Designing a minibinder for ribosome-binding factor A

The target is bacterial ribosome-binding factor A.

Target sequence: MPKRAEQIAEVIQRKLNDFFIREIEFPRDSLVTITNVRVTPDLKHAILLLSILPITKTGTVLKIITKRLGQARRFLSQQLTARQCPELKLAVDDFALKNRKIEKLLADIKKPESLN

Starting binder sequence: SKEEKRIEELLKEIKEAEKELAKYAKERDFEGQKRTLERIIDLLGKIYGNDNVLIEVLRILLEEAKSAPELFNISYQTKILTRQAERELKRAQQ

Co-folded model of the target and the binder:
Amino acid sequence: MPKRAEQIAEVIQRKLNDFFIREIEFPRDSLVTITNVRVTPDLKHAILLLSILPITKTGTVLKIITKRLGQARRFLSQQLTARQCPELKLAVDDFALKNRKIEKLLADIKKPESLN
Amino acid sequence: SKEEKRIEELLKEIKEAEKELAKYAKERDFEGQKRTLERIIDLLGKIYGNDNVLIEVLRILLEEAKSAPELFNISYQTKILTRQAERELKRAQQ
């Protein structure tokens, strides 16, 4: 990957993970993080790979993040020294879902006893 | 309340461990980072319950982690849970 695109991707990943922690309240009992960022060679687009657990929360989490993408991009624009901030696109990182122990654990989830 | 004080103390310990984690990360001490993350996850287990599915997931991810990027991802995941606990504590105190 070009050195400039790699450097920008690392900054985007760190800054937007911090934004997520500070500014977004995700559903209770969910884990959401940006595990990787891919920046196109022309630096116009950045793909955020998201780890979302459990898988049943994926739709809700994507809607929450999508609603805040404009705010996230404005925050990121203030953090970058580049003239142009890339457009942000979301993708799902299913690496943790391929883990056999984690897959079994999540597949066995029932409604929590402590609900209401 | 006693429960609120217990959670406040656990969150304080997590914040102190996060400083220690940053130190080991700066030193590039992988085993120090891993031990410190294990402590953070144990403290979160005392808040969320040790049988909480996400706590168990974090233990598996940490046990299997072999690289600094994996540890960074786990640290962000623990910060999400820590932040959620802080928000819930703040709401309970109002």
């Amino acid at each position: 990957m070009p050195k400039r695109a790699e450097q920008i991707a690392e900054v985007i990943q760190r800054k937007l993970n911090d934004f997520f922690i500070r500014e977004i309240e995700f559903p209770r009992d969910s884990l959401v993080t940006i595990t990787n960022v891919r920046v196109t060679p022309d630096l116009k687009h950045a793909i955020l790979l998201l780890s979302i657990l459990p898988i049943t929360k994926t739709g809700t989490v994507l809607k929450i993040i999508t609603k805040r993408l404009g705010q996230a991009r404005r925050f990121l624009s203030q953090q970058l020294t580049a003239r142009q901030c890339p457009e942000l696109k979301l993708a799902v990182d299913d690496f943790a879902l391929k883990n056999r122990k984690i897959e079994k654990l999540l597949a066995d989830i029932k409604k929590p006893e402590s609900l209401n | 309340s006693k429960e609120e004080k217990r959670i406040e103390e656990l969150l304080k310990e997590i914040k102190e461990a996060e400083k220690e984690l940053a130190k080991y990360a700066k030193e590039r001490d992988f085993e120090g980072q891993k031990r410190t993350l294990e402590r953070i996850i144990d403290l979160l287990g005392k808040i969320y319950g040790n049988d909480n599915v996400l706590i168990e997931v974090l233990r598996i991810l940490l046990e299997e982690a072999k690289s600094a990027p994996e540890l960074f991802n786990i640290s962000y995941q623990t910060k999400i849970l820590t932040r959620q606990a802080e928000r819930e504590l703040k709401r309970a105190q109002q």

All structures and binding effects described here are computed, not measured.

1. What does L81I, in the binder's helix 4, do? Predicted binding is far weaker. The leucine rests against target L31, while the isoleucine variant has no reliable modelled placement. Branching closer to the backbone may spoil the fit.

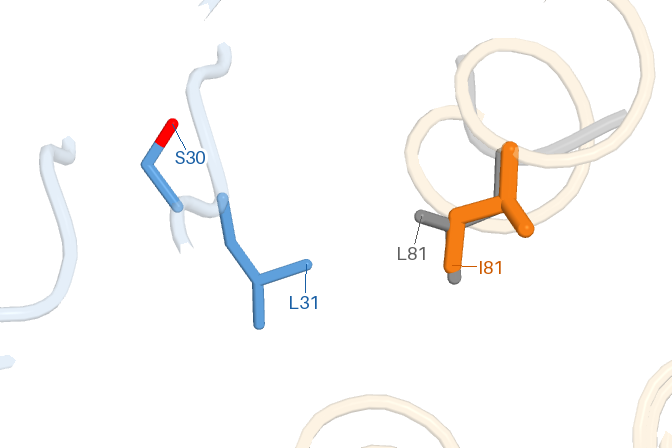
L81I beside target S30 and L31, with the old side chain gray, the new one orange and target residues blue. These views use one predicted model apiece and draw its polar contacts as dashes; the text follows the consensus of the predictions, so the two can differ.

2. How does R87F fare, farther along helix 4? It is predicted to bind far worse, and its position on the target becomes uncertain. Arginine hydrogen-bonds to the backbone of target I21 and lies against target E25. A phenylalanine ring cannot supply that bond, which may explain the loss.

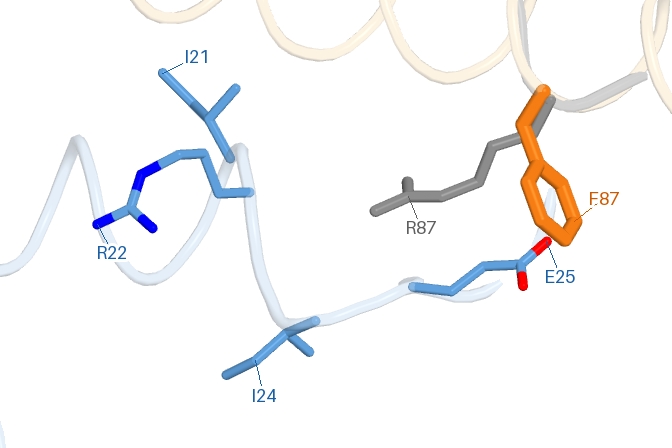
R87F, laid onto the earlier design's pose, with target I21, R22, I24 and E25.

3. What follows from L61W in helix 3? The variant is inferior by the score. Leucine touches target I102, and tryptophan adds target L31, L53 and A96. The ring may be too bulky for this hydrophobic patch despite its wider reach.

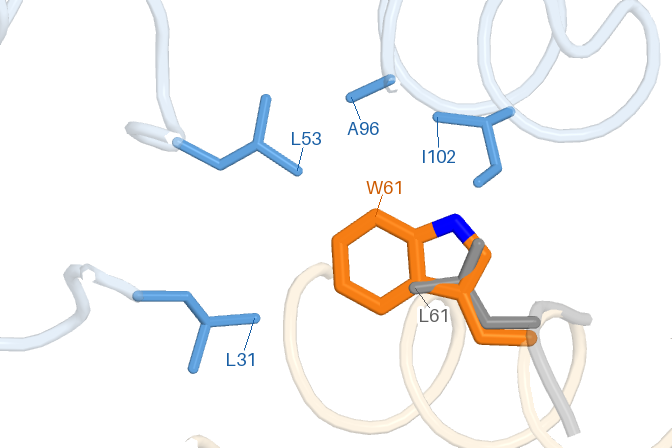
L61W with target L31, L53, A96 and I102.

4. Does N73D, in helix 4, change much? Predicted binding is far weaker. Asparagine sits against target T35, whereas the aspartate variant cannot be placed with confidence. The shapes are similar, so the added charge or lost hydrogen-bond donor is a likely cause.

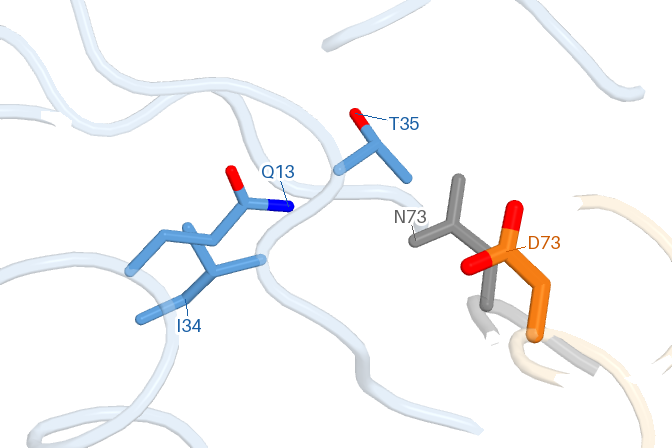
N73D with target Q13, I34 and T35.

5. What happens with I80M, midway along helix 4? Predicted binding is stronger, and this becomes the running best. Methionine keeps isoleucine's contacts with target I21 and F26 and adds target F20, suggesting that a longer, flexible chain suits this hydrophobic cluster. Binder N73 also gains hydrogen bonds to target Q13 and the T35 backbone. Binder F72 meets target R14, while binder Q84 leaves target R28.

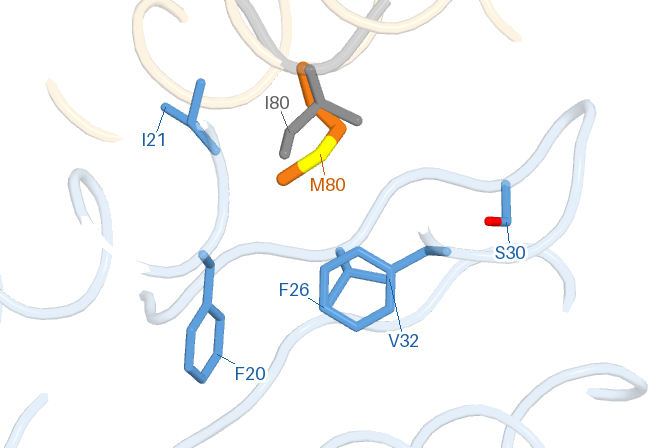
I80M with target F20, I21, F26, S30 and V32.

6. How does R87K compare with the running best? It is predicted to bind worse. Arginine here hydrogen-bonds to the backbone of target I24 and leans on target E25, but lysine only grazes them. Positive charge alone seems unable to replace arginine's reach and multiple donors.

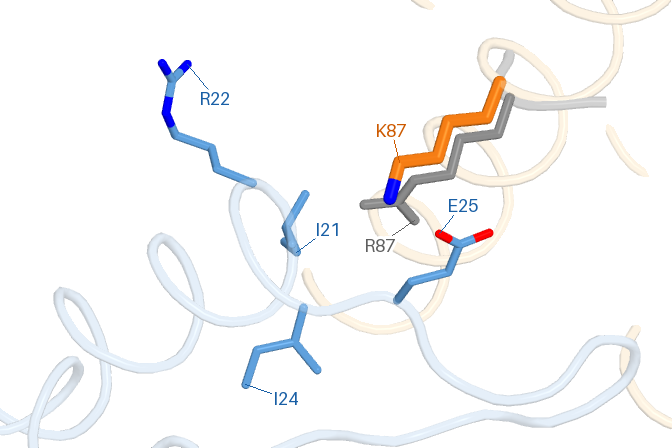
R87K with target I21, R22, I24 and E25.

7. What is the effect of E56Y in helix 3? By the score, it is inferior. Glutamate lies against target L105, while tyrosine finds no lasting partner, so the ring apparently adds no useful packing. Binder Q84 gains a hydrogen bond to target E25, but binder N73 loses its bond to the target T35 backbone.

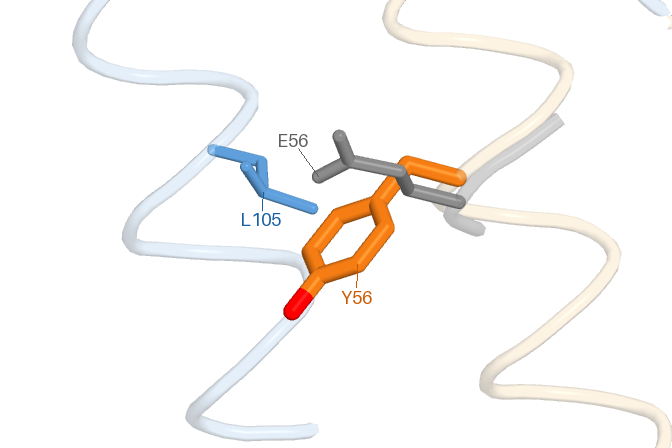
E56Y with target L105.

8. Where does Y76D, in helix 4, lead? The design is predicted to bind better and becomes the running best. Tyrosine touches target N17 and I21. Aspartate gives up I21 but stays against N17 and hydrogen-bonds to it, and binder Q84 gains a bond to target E25. A compact acceptor may pair well with the amide of target N17.

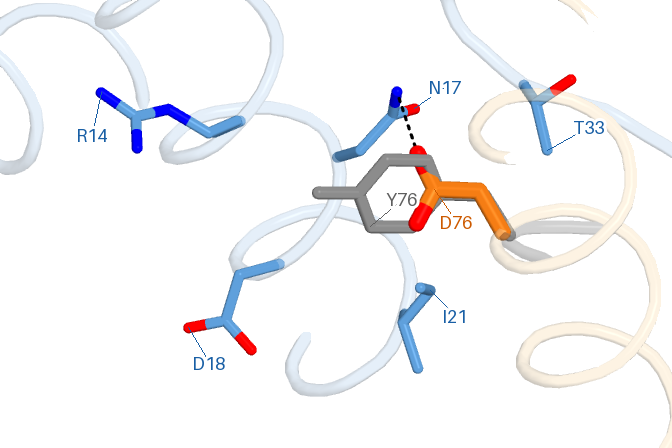
Y76D with target R14, N17, D18, I21 and T33.

9. What about R91H, near the end of helix 4? Predicted binding is weaker. Arginine forms a salt bridge with target E25, which histidine scarcely reaches. Binder Q84 also loses its bond to that glutamate, and binder L58 leaves target L31, so the cost may arise beyond position 91.

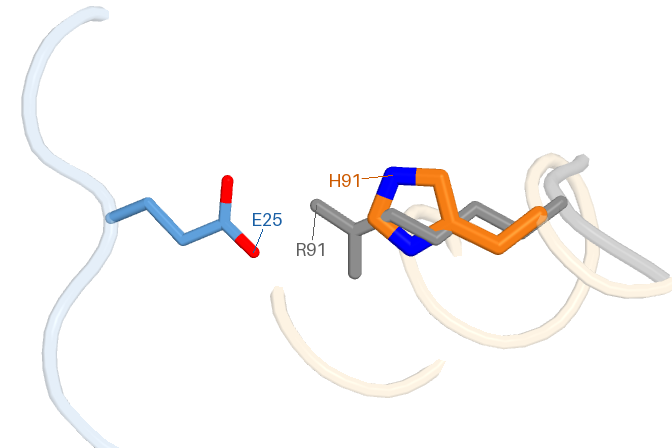
R91H with target E25.

10. How does L58V, in helix 3, turn out? It is superior by the score and joins I80M and Y76D in the running best. Leucine presses on target L31, whereas valine merely brushes it. Binder V57 now meets target L53 and binder L61 meets target A96, though binder K79 leaves target I21. The smaller side chain may let helix 3 settle more snugly.

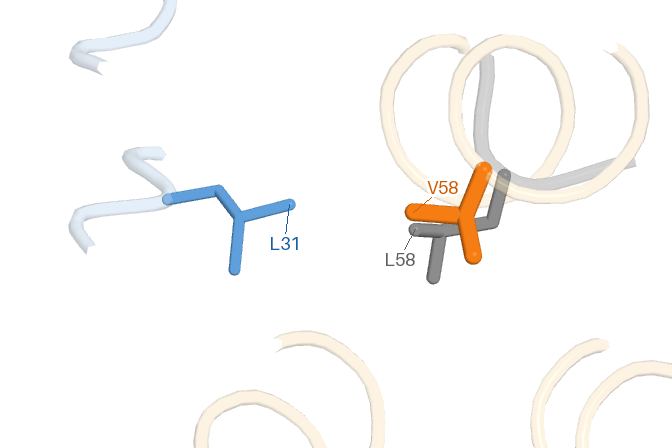
L58V with target L31.

11. What does D76L bring? The variant is predicted to bind worse. Leucine touches target N17 and T33 but cannot make aspartate's hydrogen bond to N17. Binder R83 gains a bond to the target I21 backbone, and binder L61 loses target A96. The new packing apparently falls short of replacing what is lost.

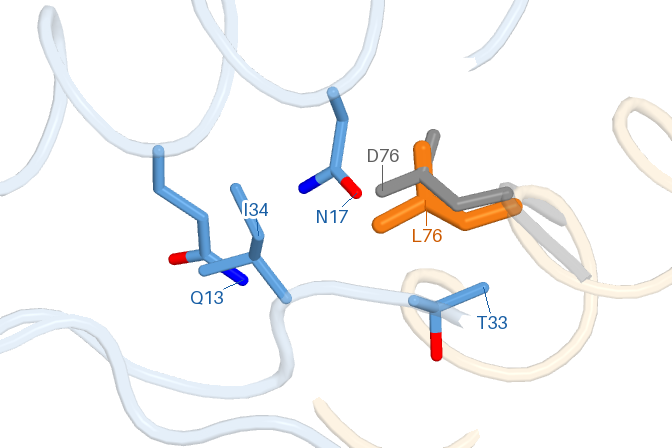
D76L with target Q13, N17, T33 and I34.

12. What comes of M80Q? Predicted binding is weaker. Methionine nestles among target F20, I21, F26 and L31. Glutamine keeps only L31 and hydrogen-bonds to the backbone of target S30 and V32, while binder K79 regains target I21. These gains seem a poor exchange for filling the hydrophobic cluster.

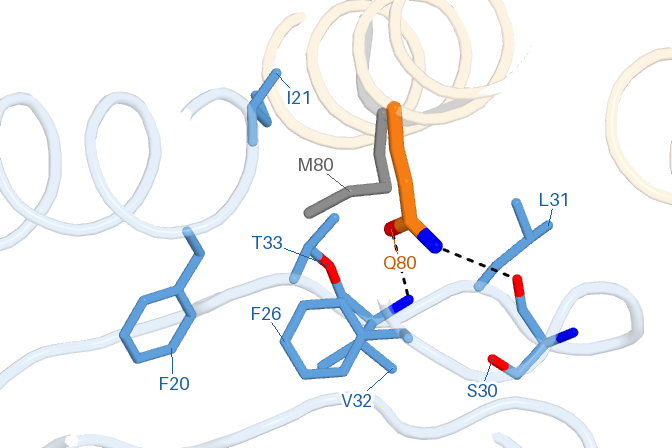
M80Q with target F20, I21, F26, S30, L31, V32 and T33.

13. Does D76W make a difference? Predicted binding is about the same, so the running best keeps aspartate. Tryptophan lacks the hydrogen bond to target N17 but spreads over target R14, N17, D18 and I21, and binder F72 gains target Q13 and R14. Broad coverage may offset the missing bond.

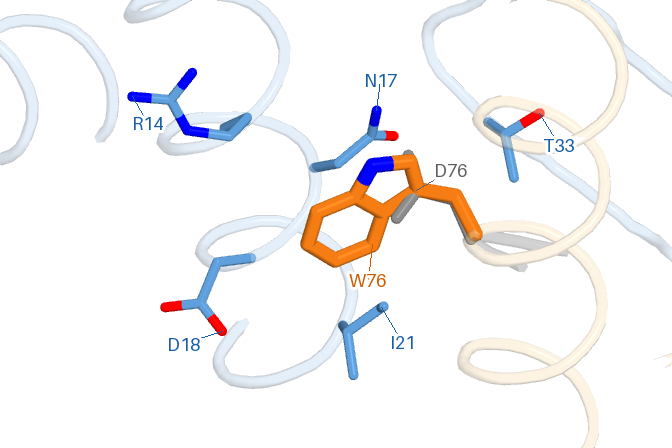
D76W with target R14, N17, D18, I21 and T33.

14. What results from the charge reversal E88R in helix 4? It is roughly level by the score and is not kept. Glutamate sits near the negative target E25, and arginine near the positive target R28. One repulsion may simply replace another.

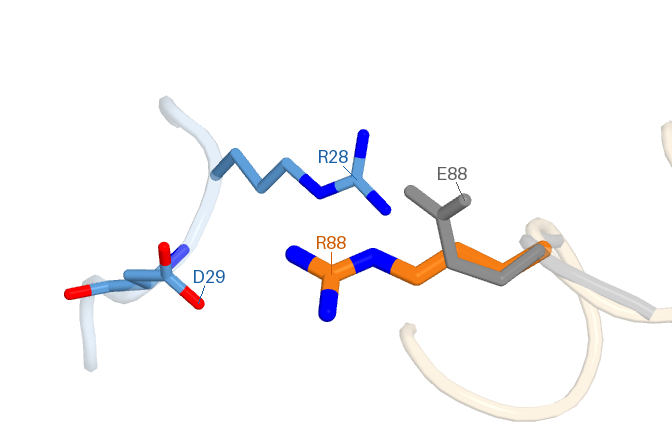
E88R with target R28 and D29.

15. How does D76H perform? It is predicted to bind far worse. Like aspartate, histidine touches and hydrogen-bonds to target N17, and it adds target I21 and T33. The contacts do not explain the drop, but they show that a bond to N17 is not enough.

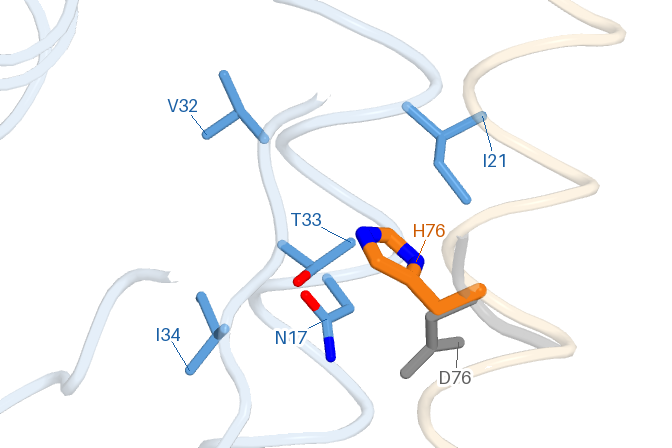
D76H with target N17, I21, V32, T33 and I34.

16. What does N73Y do? Predicted binding is far weaker. Tyrosine lies against target T33, T35 and S51 and hydrogen-bonds to S51, but loses asparagine's bonds to target Q13 and the T35 backbone. Binder V57, L61 and Q77 also lose contacts. Together with N73D, this suggests that the site needs a small, neutral amide.

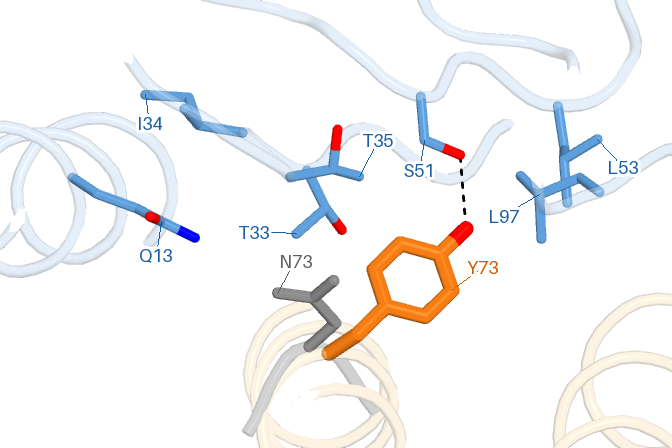
N73Y with target Q13, T33, I34, T35, S51, L53 and L97.

17. What is the outcome of R87S? The variant is inferior by the score. In the running best, arginine hydrogen-bonds to the backbone of target I21 and I24 and rests on target E25. Serine holds no consistent contact, probably because it is too short.

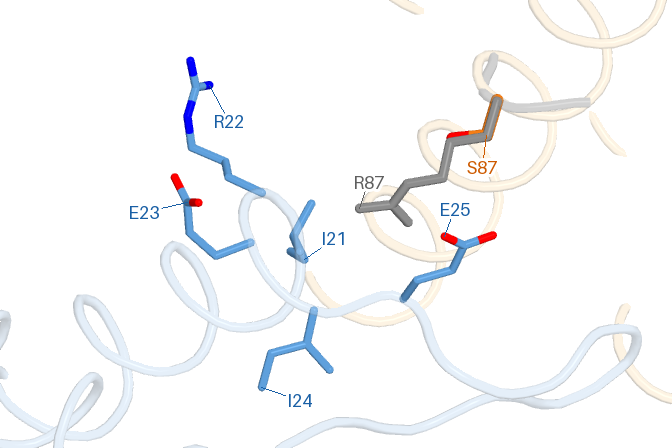
R87S with target I21, R22, E23, I24 and E25.

18. How does R87K fare now that Y76D and L58V are present? Again, it is predicted to bind worse. Lysine forms a salt bridge with target E25 but lacks arginine's backbone bonds, and binder R83 loses its bond to the target R22 backbone. Every replacement at 87 points to backbone bonding as arginine's likely advantage.

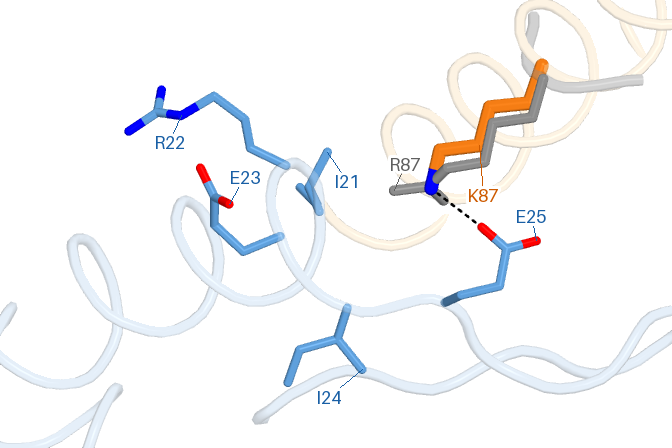
R87K with target I21, R22, E23, I24 and E25.

19. What changes with R91N? Predicted binding is essentially unchanged, and the running best stands. Asparagine loses the salt bridge to target E25 and finds no regular partner, while binder Q84 and R87 gain bonds to the backbone of target S30 and R22, respectively. The bridge appears dispensable, so its loss alone probably does not explain R91H.

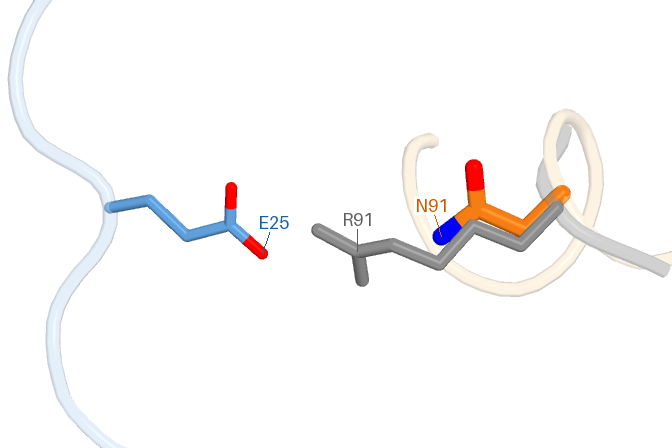
R91N with target E25.

The best design overall carries the mutations I80M, Y76D and L58V. It is predicted to bind far better than the start, with a confidently modelled interface.

Final binder sequence: SKEEKRIEELLKEIKEAEKELAKYAKERDFEGQKRTLERIIDLLGKIYGNDNVLIEVVRILLEEAKSAPELFNISDQTKMLTRQAERELKRAQQ

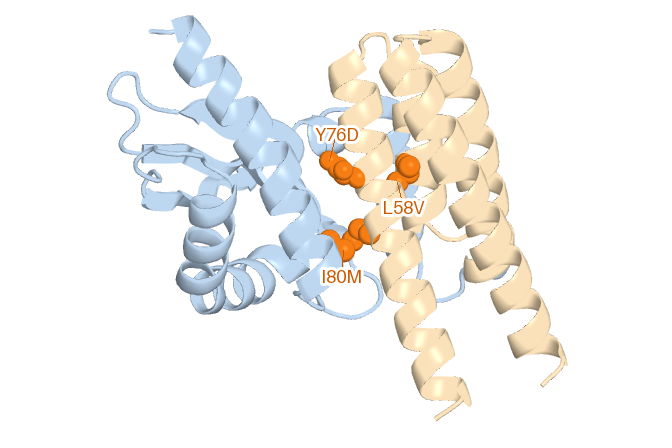
The whole final complex, with the target pale blue, the binder pale orange and side chains that differ from the start as orange spheres.

On binder helix 4, the predictions favor a flexible hydrophobic methionine at 80 against target F20, I21, F26 and L31, with leucine at 81 also on L31. They favor asparagine at 73 for target Q13 and T35, and arginine at 87 for the backbone of target I21 and I24. At 76, aspartate beside target N17 does well and tryptophan does about equally, while tyrosine, leucine and especially histidine do worse. Positions 88 and 91 tolerate some change, though histidine at 91 is disfavored.

On helix 3, the predictions favor moderately sized hydrophobic side chains: valine at 58, which may help binder V57 and L61 meet target L53, A96 and I102, and leucine at 61. Glutamate at 56 stays against target L105. The computed results argue against rings at 56, 61, 73 and 87, shorter replacements for arginine at 87, aspartate at 73, glutamine at 80 and isoleucine at 81, even where a substitution touches more of the target.